Designing a minibinder against a DUF1667 domain-containing protein

The starting design was a helical minibinder of 91 residues that sat with its second, third and fifth helices against the target, a DUF1667 domain-containing protein. All structures, and all judgments of whether a mutation strengthened, weakened or preserved binding, were computed rather than measured.

Target sequence: MKEVTMCCTTCPSGCALVVTVDGDKAVKVEGNTCKRGIKFAEKELVAPERMLTSTILVRCGGQECLIPIKSKEPMPKEKMLDAMTAIKAVRLDHPVKMGEVIIPNIVDCGVDIVACKSMEGQA

Starting binder sequence: SNLFDRIAKVLIELGYISESDVEAMKLALGEEPTPVEQLQAIVFLLADVVSENGLSLSADELKDIIYEHAGEEAEALEGEIDDYVEIYAHY

On binder helix 3, Gln40 and Asp48 hydrogen-bonded to the target segment from Met51 to Thr55, while Phe44 lay against target Met80 and Met84. Helix 2 rested near target Pro68 and Cys116, and helix 5 formed salt bridges with target Arg50 and Lys77. Each variant was made from the best design so far, the incumbent, and compared with it.

The first variant was A28L/Y84F. Binder Ala28 had nestled against target Thr53 and Cys116, and Tyr84 had grazed target Arg50. The predicted outcome for engagement of the target was a large loss. No reliable bound arrangement emerged. Leucine may have been too bulky for the alanine's space, though the mutations were not tested separately.

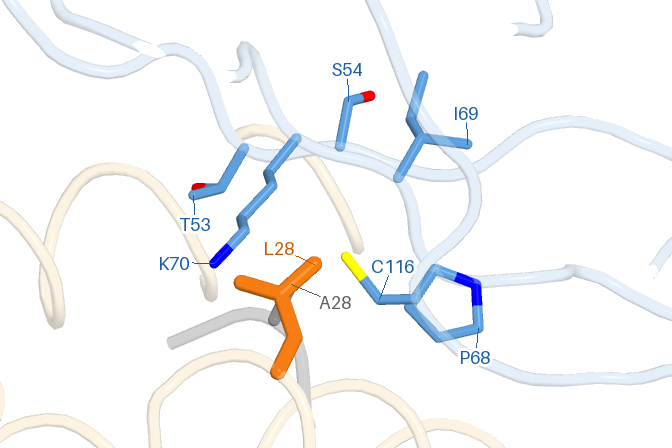
A28L near target Thr53, Pro68 and Cys116, with the old side chain gray, the new one orange and target residues blue. Dashes in these pictures mark polar contacts in a single prediction; the description keeps to bonds found in a majority of the models.

Q40E/Y84F paired the same change at Tyr84 with one at binder Gln40, which had hydrogen-bonded to the backbone of target Met51 and Thr53 and to the Thr53 side chain. This binder was predicted to bind far more weakly than the incumbent. Of those bonds, Glu40 kept only the one to the Thr53 backbone, and both new residues touched target Met80. Glutamate lacks the hydrogen-bond donor of glutamine's amide, a plausible source of the loss.

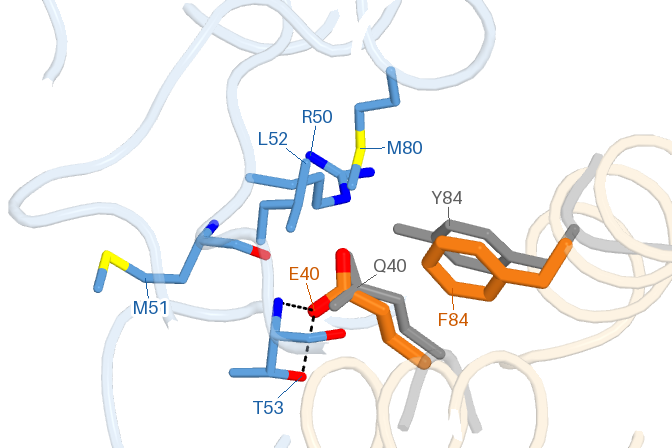
Q40E/Y84F with target Arg50, Met51, Leu52, Thr53 and Met80.

A28M/Q40E enlarged the binder alanine beside target Thr53 and Cys116 and again replaced the glutamine that held the target backbone. The pair made the design bind much worse in the prediction. The binder could not be placed with confidence, so crowding at position 28 and the missing amide both remained possible causes.

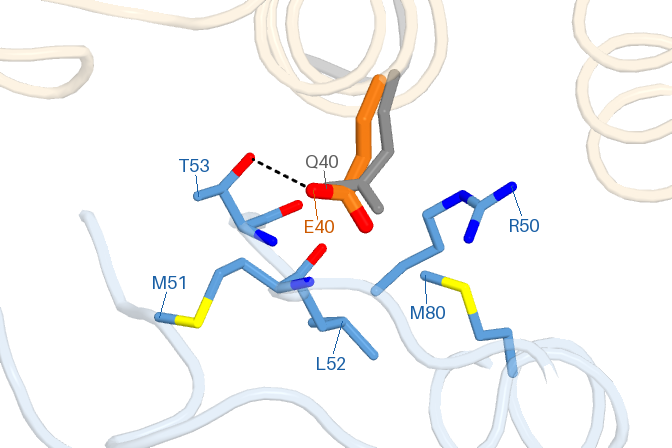
Q40E beside target Met51, Leu52 and Thr53.

E80K reversed the charge of binder Glu80, which had bridged to target Arg50 and Lys77 while lying near target Glu44. This variant seemed, by computation, to bind far less strongly than the incumbent. It gave no dependable pose. Repulsion from the two basic residues probably outweighed any attraction to Glu44.

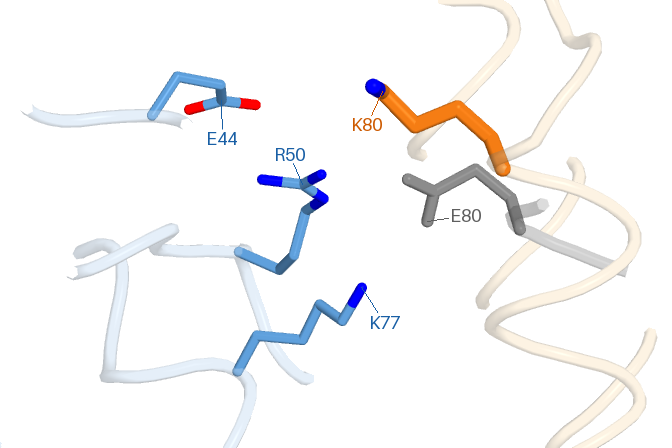
E80K among target Glu44, Arg50 and Lys77.

F44V/E80D shortened two binder residues: Phe44, on target Met80 and Met84, and Glu80, paired with target Arg50 and Lys77. Essentially, predicted binding did not move, and the starting design remained the incumbent. Val44 touched target Ser54 and Met84, and Asp80 kept both salt bridges. Binder Ala76 gained a backbone hydrogen bond to target Cys7, while Asp48 lost bonds to target Ser54 and the Thr55 backbone, so gains and losses may have cancelled.

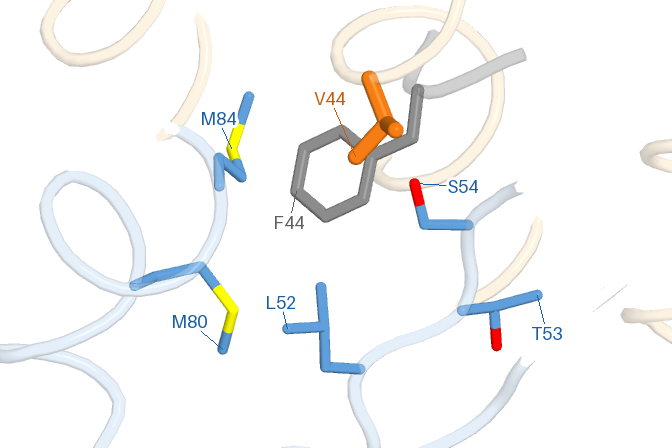
F44V with target Ser54, Met80 and Met84.

E52T/E80R replaced binder Glu52, which had touched target Leu57 and paired with target Arg91, along with the salt-bridging Glu80. The computed consequence for complex formation was a large loss. There was no trustworthy structure to inspect, but the resemblance to E80K suggested that a positive charge at position 80 was again the trouble.

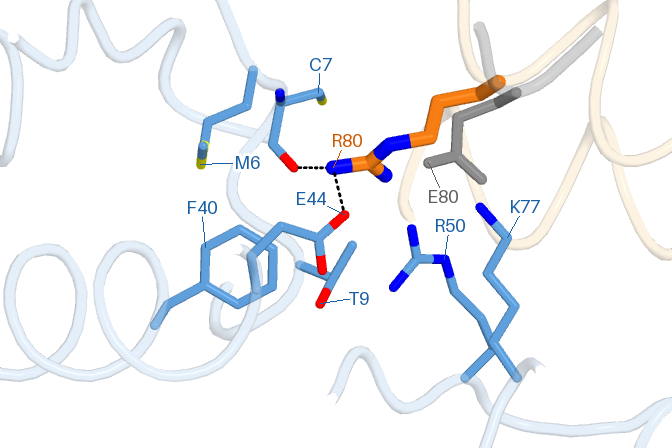
E80R near target Glu44, Arg50 and Lys77.

Q40Y/E52F put aromatic rings in place of binder Gln40, on the backbone of target Met51 and Thr53, and Glu52, beside target Leu57 and Arg91. The modelled outcome was a loss of binding. Tyr40 lay against target Leu52, Thr53 and Met80, and Phe52 against target Leu57, Glu64 and Leu66. The added packing apparently did not repay the missing hydrogen bonds and salt bridge.

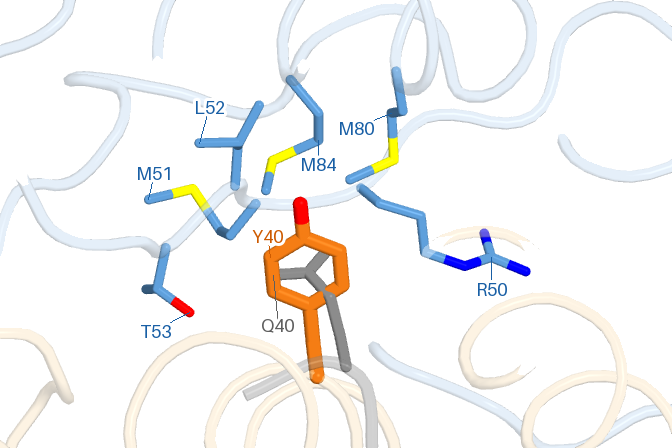
Q40Y with target Leu52, Thr53 and Met80.

D48R reversed the charge of binder Asp48, which had hydrogen-bonded to target Ser54 and Thr55 and formed a salt bridge with target Lys88. On evaluation, this binder was expected to bind more strongly, and it became the incumbent. Arg48 bonded to the backbone of target Thr55 and Ile87 and leaned on target Leu66, while binder Ala24 met target Pro68. Arginine's reach and its ability to donate hydrogen bonds to backbone carbonyls probably mattered more than the surrendered salt bridge.

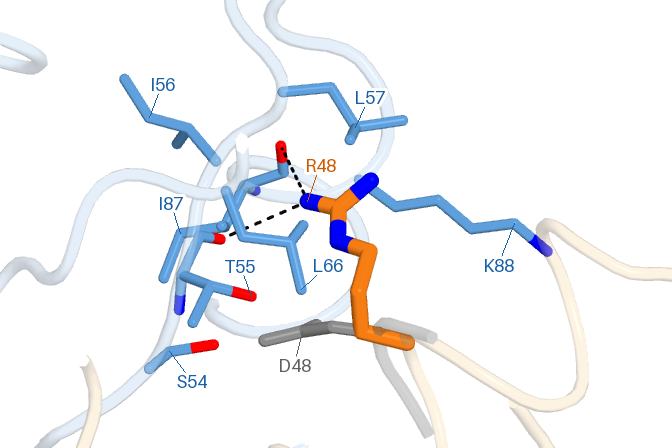
D48R among target Ser54, Thr55, Leu66, Ile87 and Lys88.

Y84E changed binder Tyr84, which had only brushed target Arg50 and Met80. It made no appreciable difference to predicted binding and was not kept. Glu84 found no lasting partner on the target, which suggested that the position was peripheral.

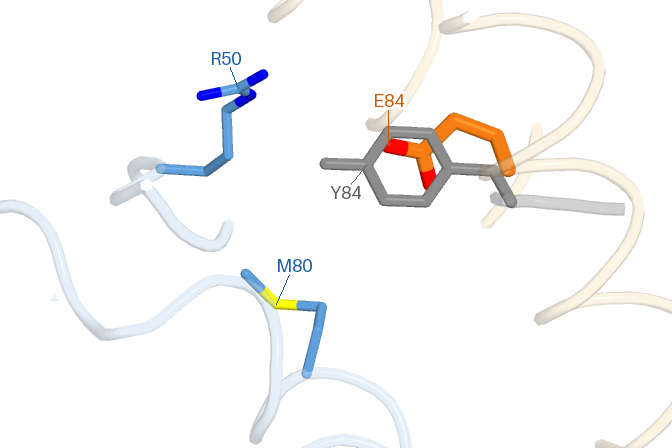
Y84E near target Arg50 and Met80.

E52P put proline in place of binder Glu52, which in this incumbent rested on target Leu57. The variant appeared in the model to bind about as strongly as the incumbent, which stayed. Pro52 made no steady contact, and binder Arg48 shifted its packing from target Leu66 to Met84. The glutamate evidently contributed little here.

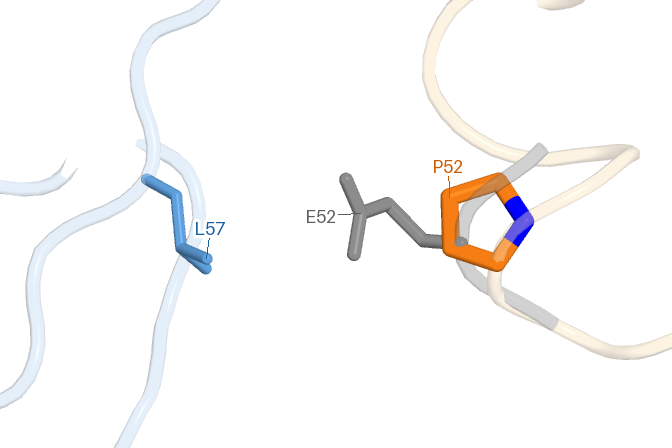
E52P beside target Leu57.

M25E/A41V altered binder Met25, which had lain on target Thr53 and Ser54, and Ala41, which had just reached Thr53. Together they pushed predicted binding sharply downward. Glu25 hydrogen-bonded to target Thr55 and Val41 pressed on Thr53, but binder Arg48 lost its bond to the Thr55 backbone, and Ala24 and Ala28 lost contact with target Pro68 and Cys116. Either the new charge or the added bulk may have displaced the binder.

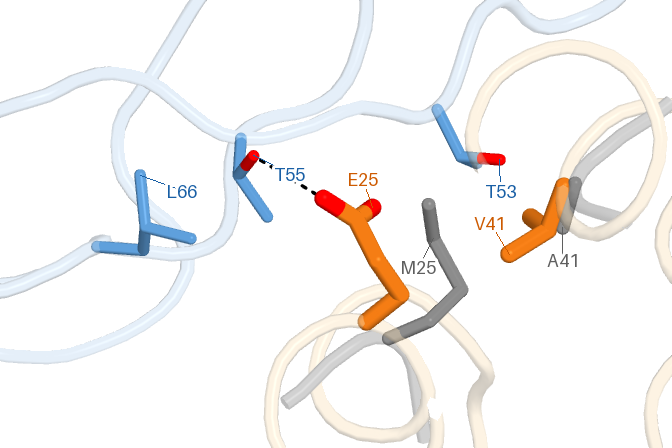
M25E/A41V near target Thr53, Thr55 and Leu66, with the old binder laid onto the new pose.

T34N/I87R changed binder Thr34, a loop residue against target Thr9, and binder Ile87, against target Leu81. The predicted consequence for the complex was a loss. Asn34 hydrogen-bonded to the Thr9 backbone and touched target Pro12, whereas Arg87 scarcely reached Leu81. Trading a hydrophobic contact for a charge seemed the likelier cost, though neither mutation was isolated.

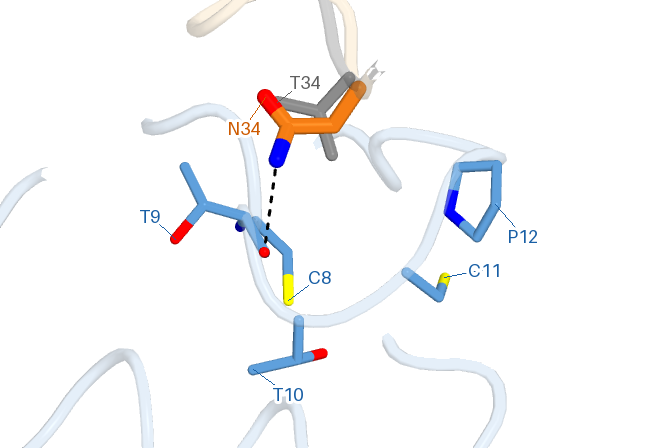
T34N along the target loop from Cys8 to Pro12.

F44S/E52W replaced binder Phe44, then against target Leu52, Met80 and Met84, and binder Glu52, on target Leu57. The computed outcome for target engagement was essentially no change, and neither mutation was kept. Ser44 hydrogen-bonded to target Ser54 and the Thr53 backbone, while Trp52 covered target Leu57, Glu64 and Leu66. These contacts may have made up for the lost phenyl ring.

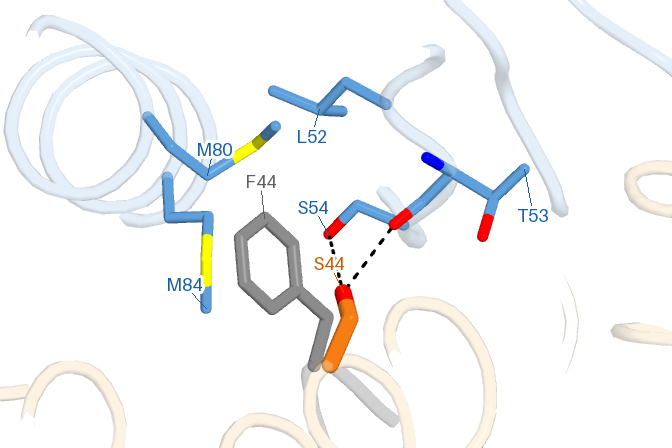
F44S with target Thr53, Ser54, Met80 and Met84.

M25Q/E80D changed binder Met25, on target Thr53 and Ser54, and shortened Glu80, the partner of target Arg50 and Lys77. This binder was predicted to bind more strongly than the incumbent, and both mutations were carried forward with D48R. Gln25 touched the target only lightly. Asp80 kept both salt bridges without lying close to target Glu44, binder Glu75 met target Thr5, and Ala76 again bonded to the backbone of target Cys7. The shorter acid may have eased repulsion and let helix 5 settle, but it had brought no net gain alongside F44V, so the credit belonged to the pair.

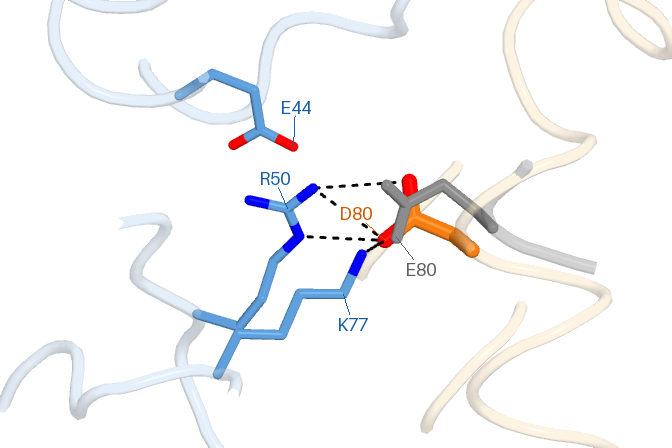
E80D among target Glu44, Arg50 and Lys77.

T34N/E37D revisited binder Thr34, against target Thr9, and shortened Glu37, which had skimmed target Met51. The mutations made the design bind better in the prediction, and both joined the incumbent. Asn34 again bonded to the Thr9 backbone and packed against target Thr9 and Pro12, while Asp37 remained marginal. The loop contacts offered the more visible explanation, although a contribution from Asp37 could not be excluded.

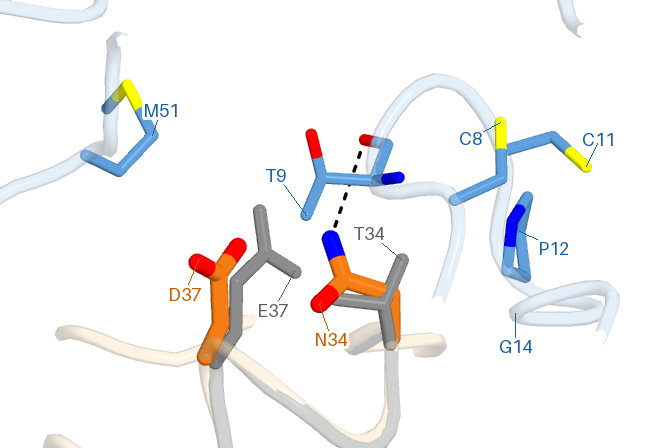
T34N/E37D with target Thr9, Pro12 and Met51.

R48E put an acid in place of binder Arg48, which had bonded to target Thr55 and Ile87 and touched Leu66, close to the like charge of target Arg91. By computation, the variant seemed to bind less strongly than the incumbent. Glu48 made only glancing contact with target Thr55 and Lys88, and binder Gln40 lost its bond to target Met51. A complementary charge was apparently no substitute for arginine's hydrogen bonds.

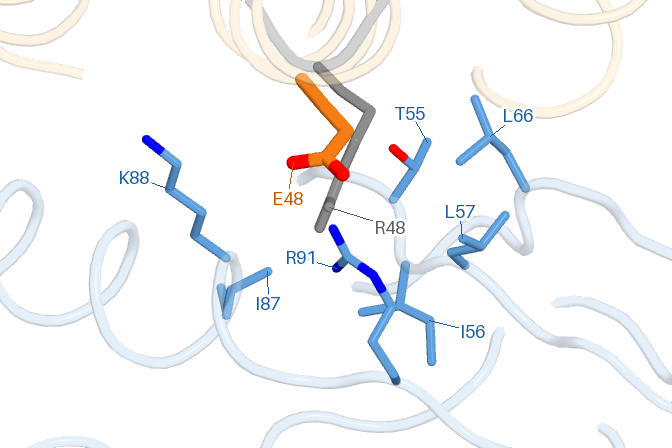
R48E near target Thr55, Ile87, Lys88 and Arg91.

Q40Y, now alone, replaced the binder glutamine that bonded to the backbone of target Met51 and Thr53 and touched Leu52. It drove predicted binding steeply downward. Tyr40 packed against target Leu52, Thr53 and Met80 but made neither bond, and binder helix 2 lost contacts with target Pro68, Cys116 and Lys117. This supported the inference that the site needed a compact amide more than a large ring.

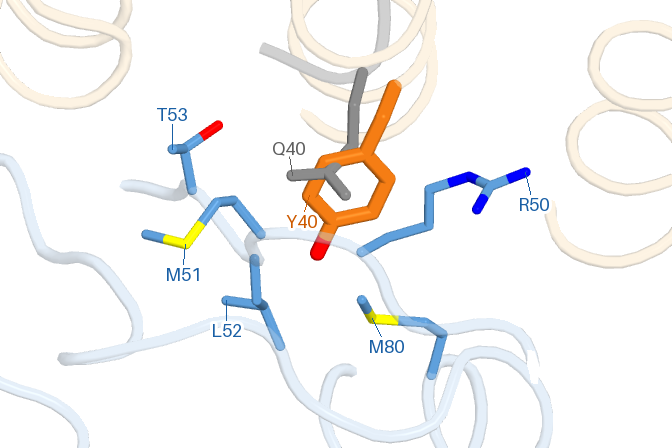
Q40Y beside target Met51, Leu52, Thr53 and Met80.

R48N substituted a short, neutral amide for the binder arginine that spanned target Thr55, Leu66 and Ile87. The modelled consequence for complex formation was a loss. Asn48 bonded only to target Ser54, and binder Glu52 and Tyr91 lost their polar links to target Arg91 and Lys88. Asparagine can donate hydrogen bonds, but it probably lacked the reach.

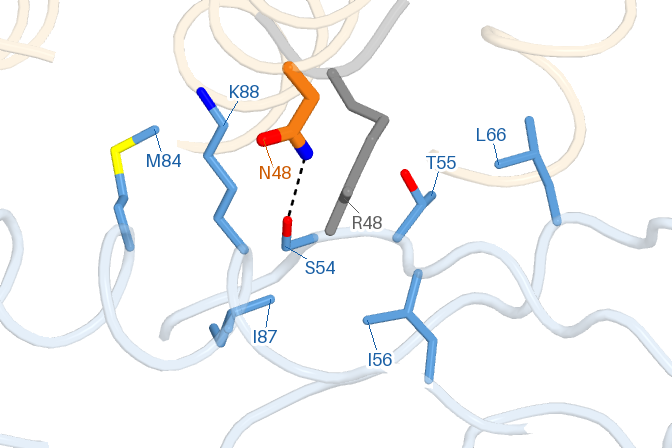
R48N with target Ser54, Thr55, Leu66 and Ile87.

N34P/L45Q changed binder Asn34, which had held target Thr9 and Pro12, and Leu45, which had lightly touched target Thr55 and Leu66. The predicted outcome was a large loss of binding. Pro34 still touched Thr9 but made no hydrogen bond, and Gln45 only grazed Thr55. Binder Pro35 came away from target Cys7 and Gly14, and Gln40 lost its bond to target Met51. Consecutive prolines may have distorted the loop, or losing the leucine may have loosened the binder's own packing.

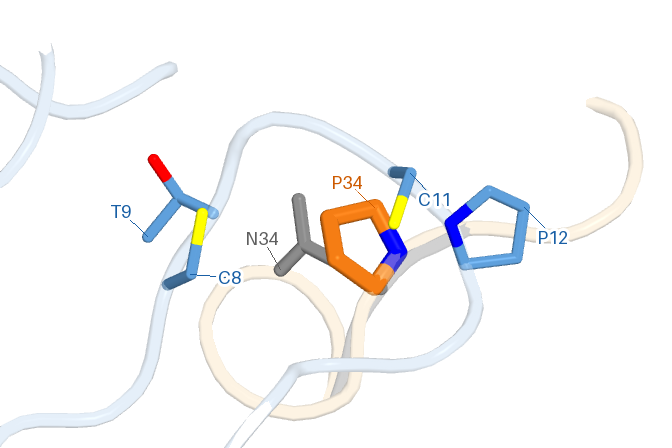
N34P beside target Cys8, Thr9, Cys11 and Pro12.

The best design overall was M25Q/T34N/E37D/D48R/E80D. It had a confidently modelled interface and was predicted to bind far better than the starting design.

Final binder sequence: SNLFDRIAKVLIELGYISESDVEAQKLALGEEPNPVDQLQAIVFLLARVVSENGLSLSADELKDIIYEHAGEEAEALEGDIDDYVEIYAHY

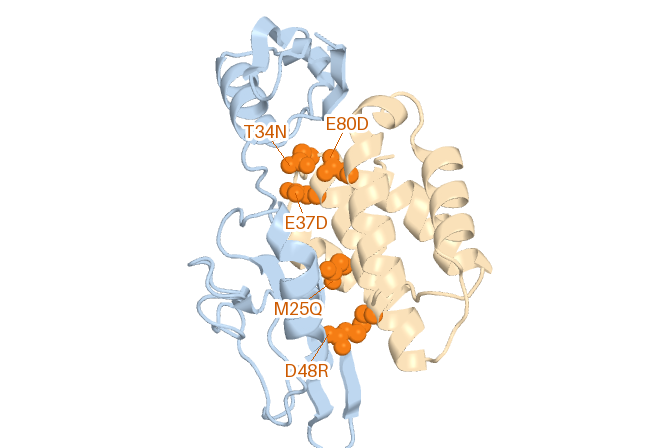
The whole final complex, with the target pale blue, the binder pale orange and the side chains that differ from the start as orange spheres.

Above all, the predictions favored a binder that hydrogen-bonded to this target's exposed backbone. That meant glutamine at position 40 for target Met51 and Thr53, arginine at 48 for target Thr55 and Ile87, and probably asparagine at 34 for target Thr9. They also favored an acid at binder position 80, facing target Arg50 and Lys77. Aspartate there brought a gain only together with Gln25, as Asn34 did only together with Asp37. Around these polar contacts, binder Phe44, Ile87 and Tyr91 covered the target helix bearing Met80, Leu81 and Met84.

Binder positions 52 and 84 tolerated the single mutations tried, and position 44 accepted smaller residues in paired variants. The predictions disfavored a positive charge at 80, an acid or a ring at 40, and acidic or short side chains at 48. On the weaker evidence of paired mutations, they also favored keeping positions 28 and 41 small and 45 and 87 hydrophobic, and avoiding glutamate at 25 and proline at 34.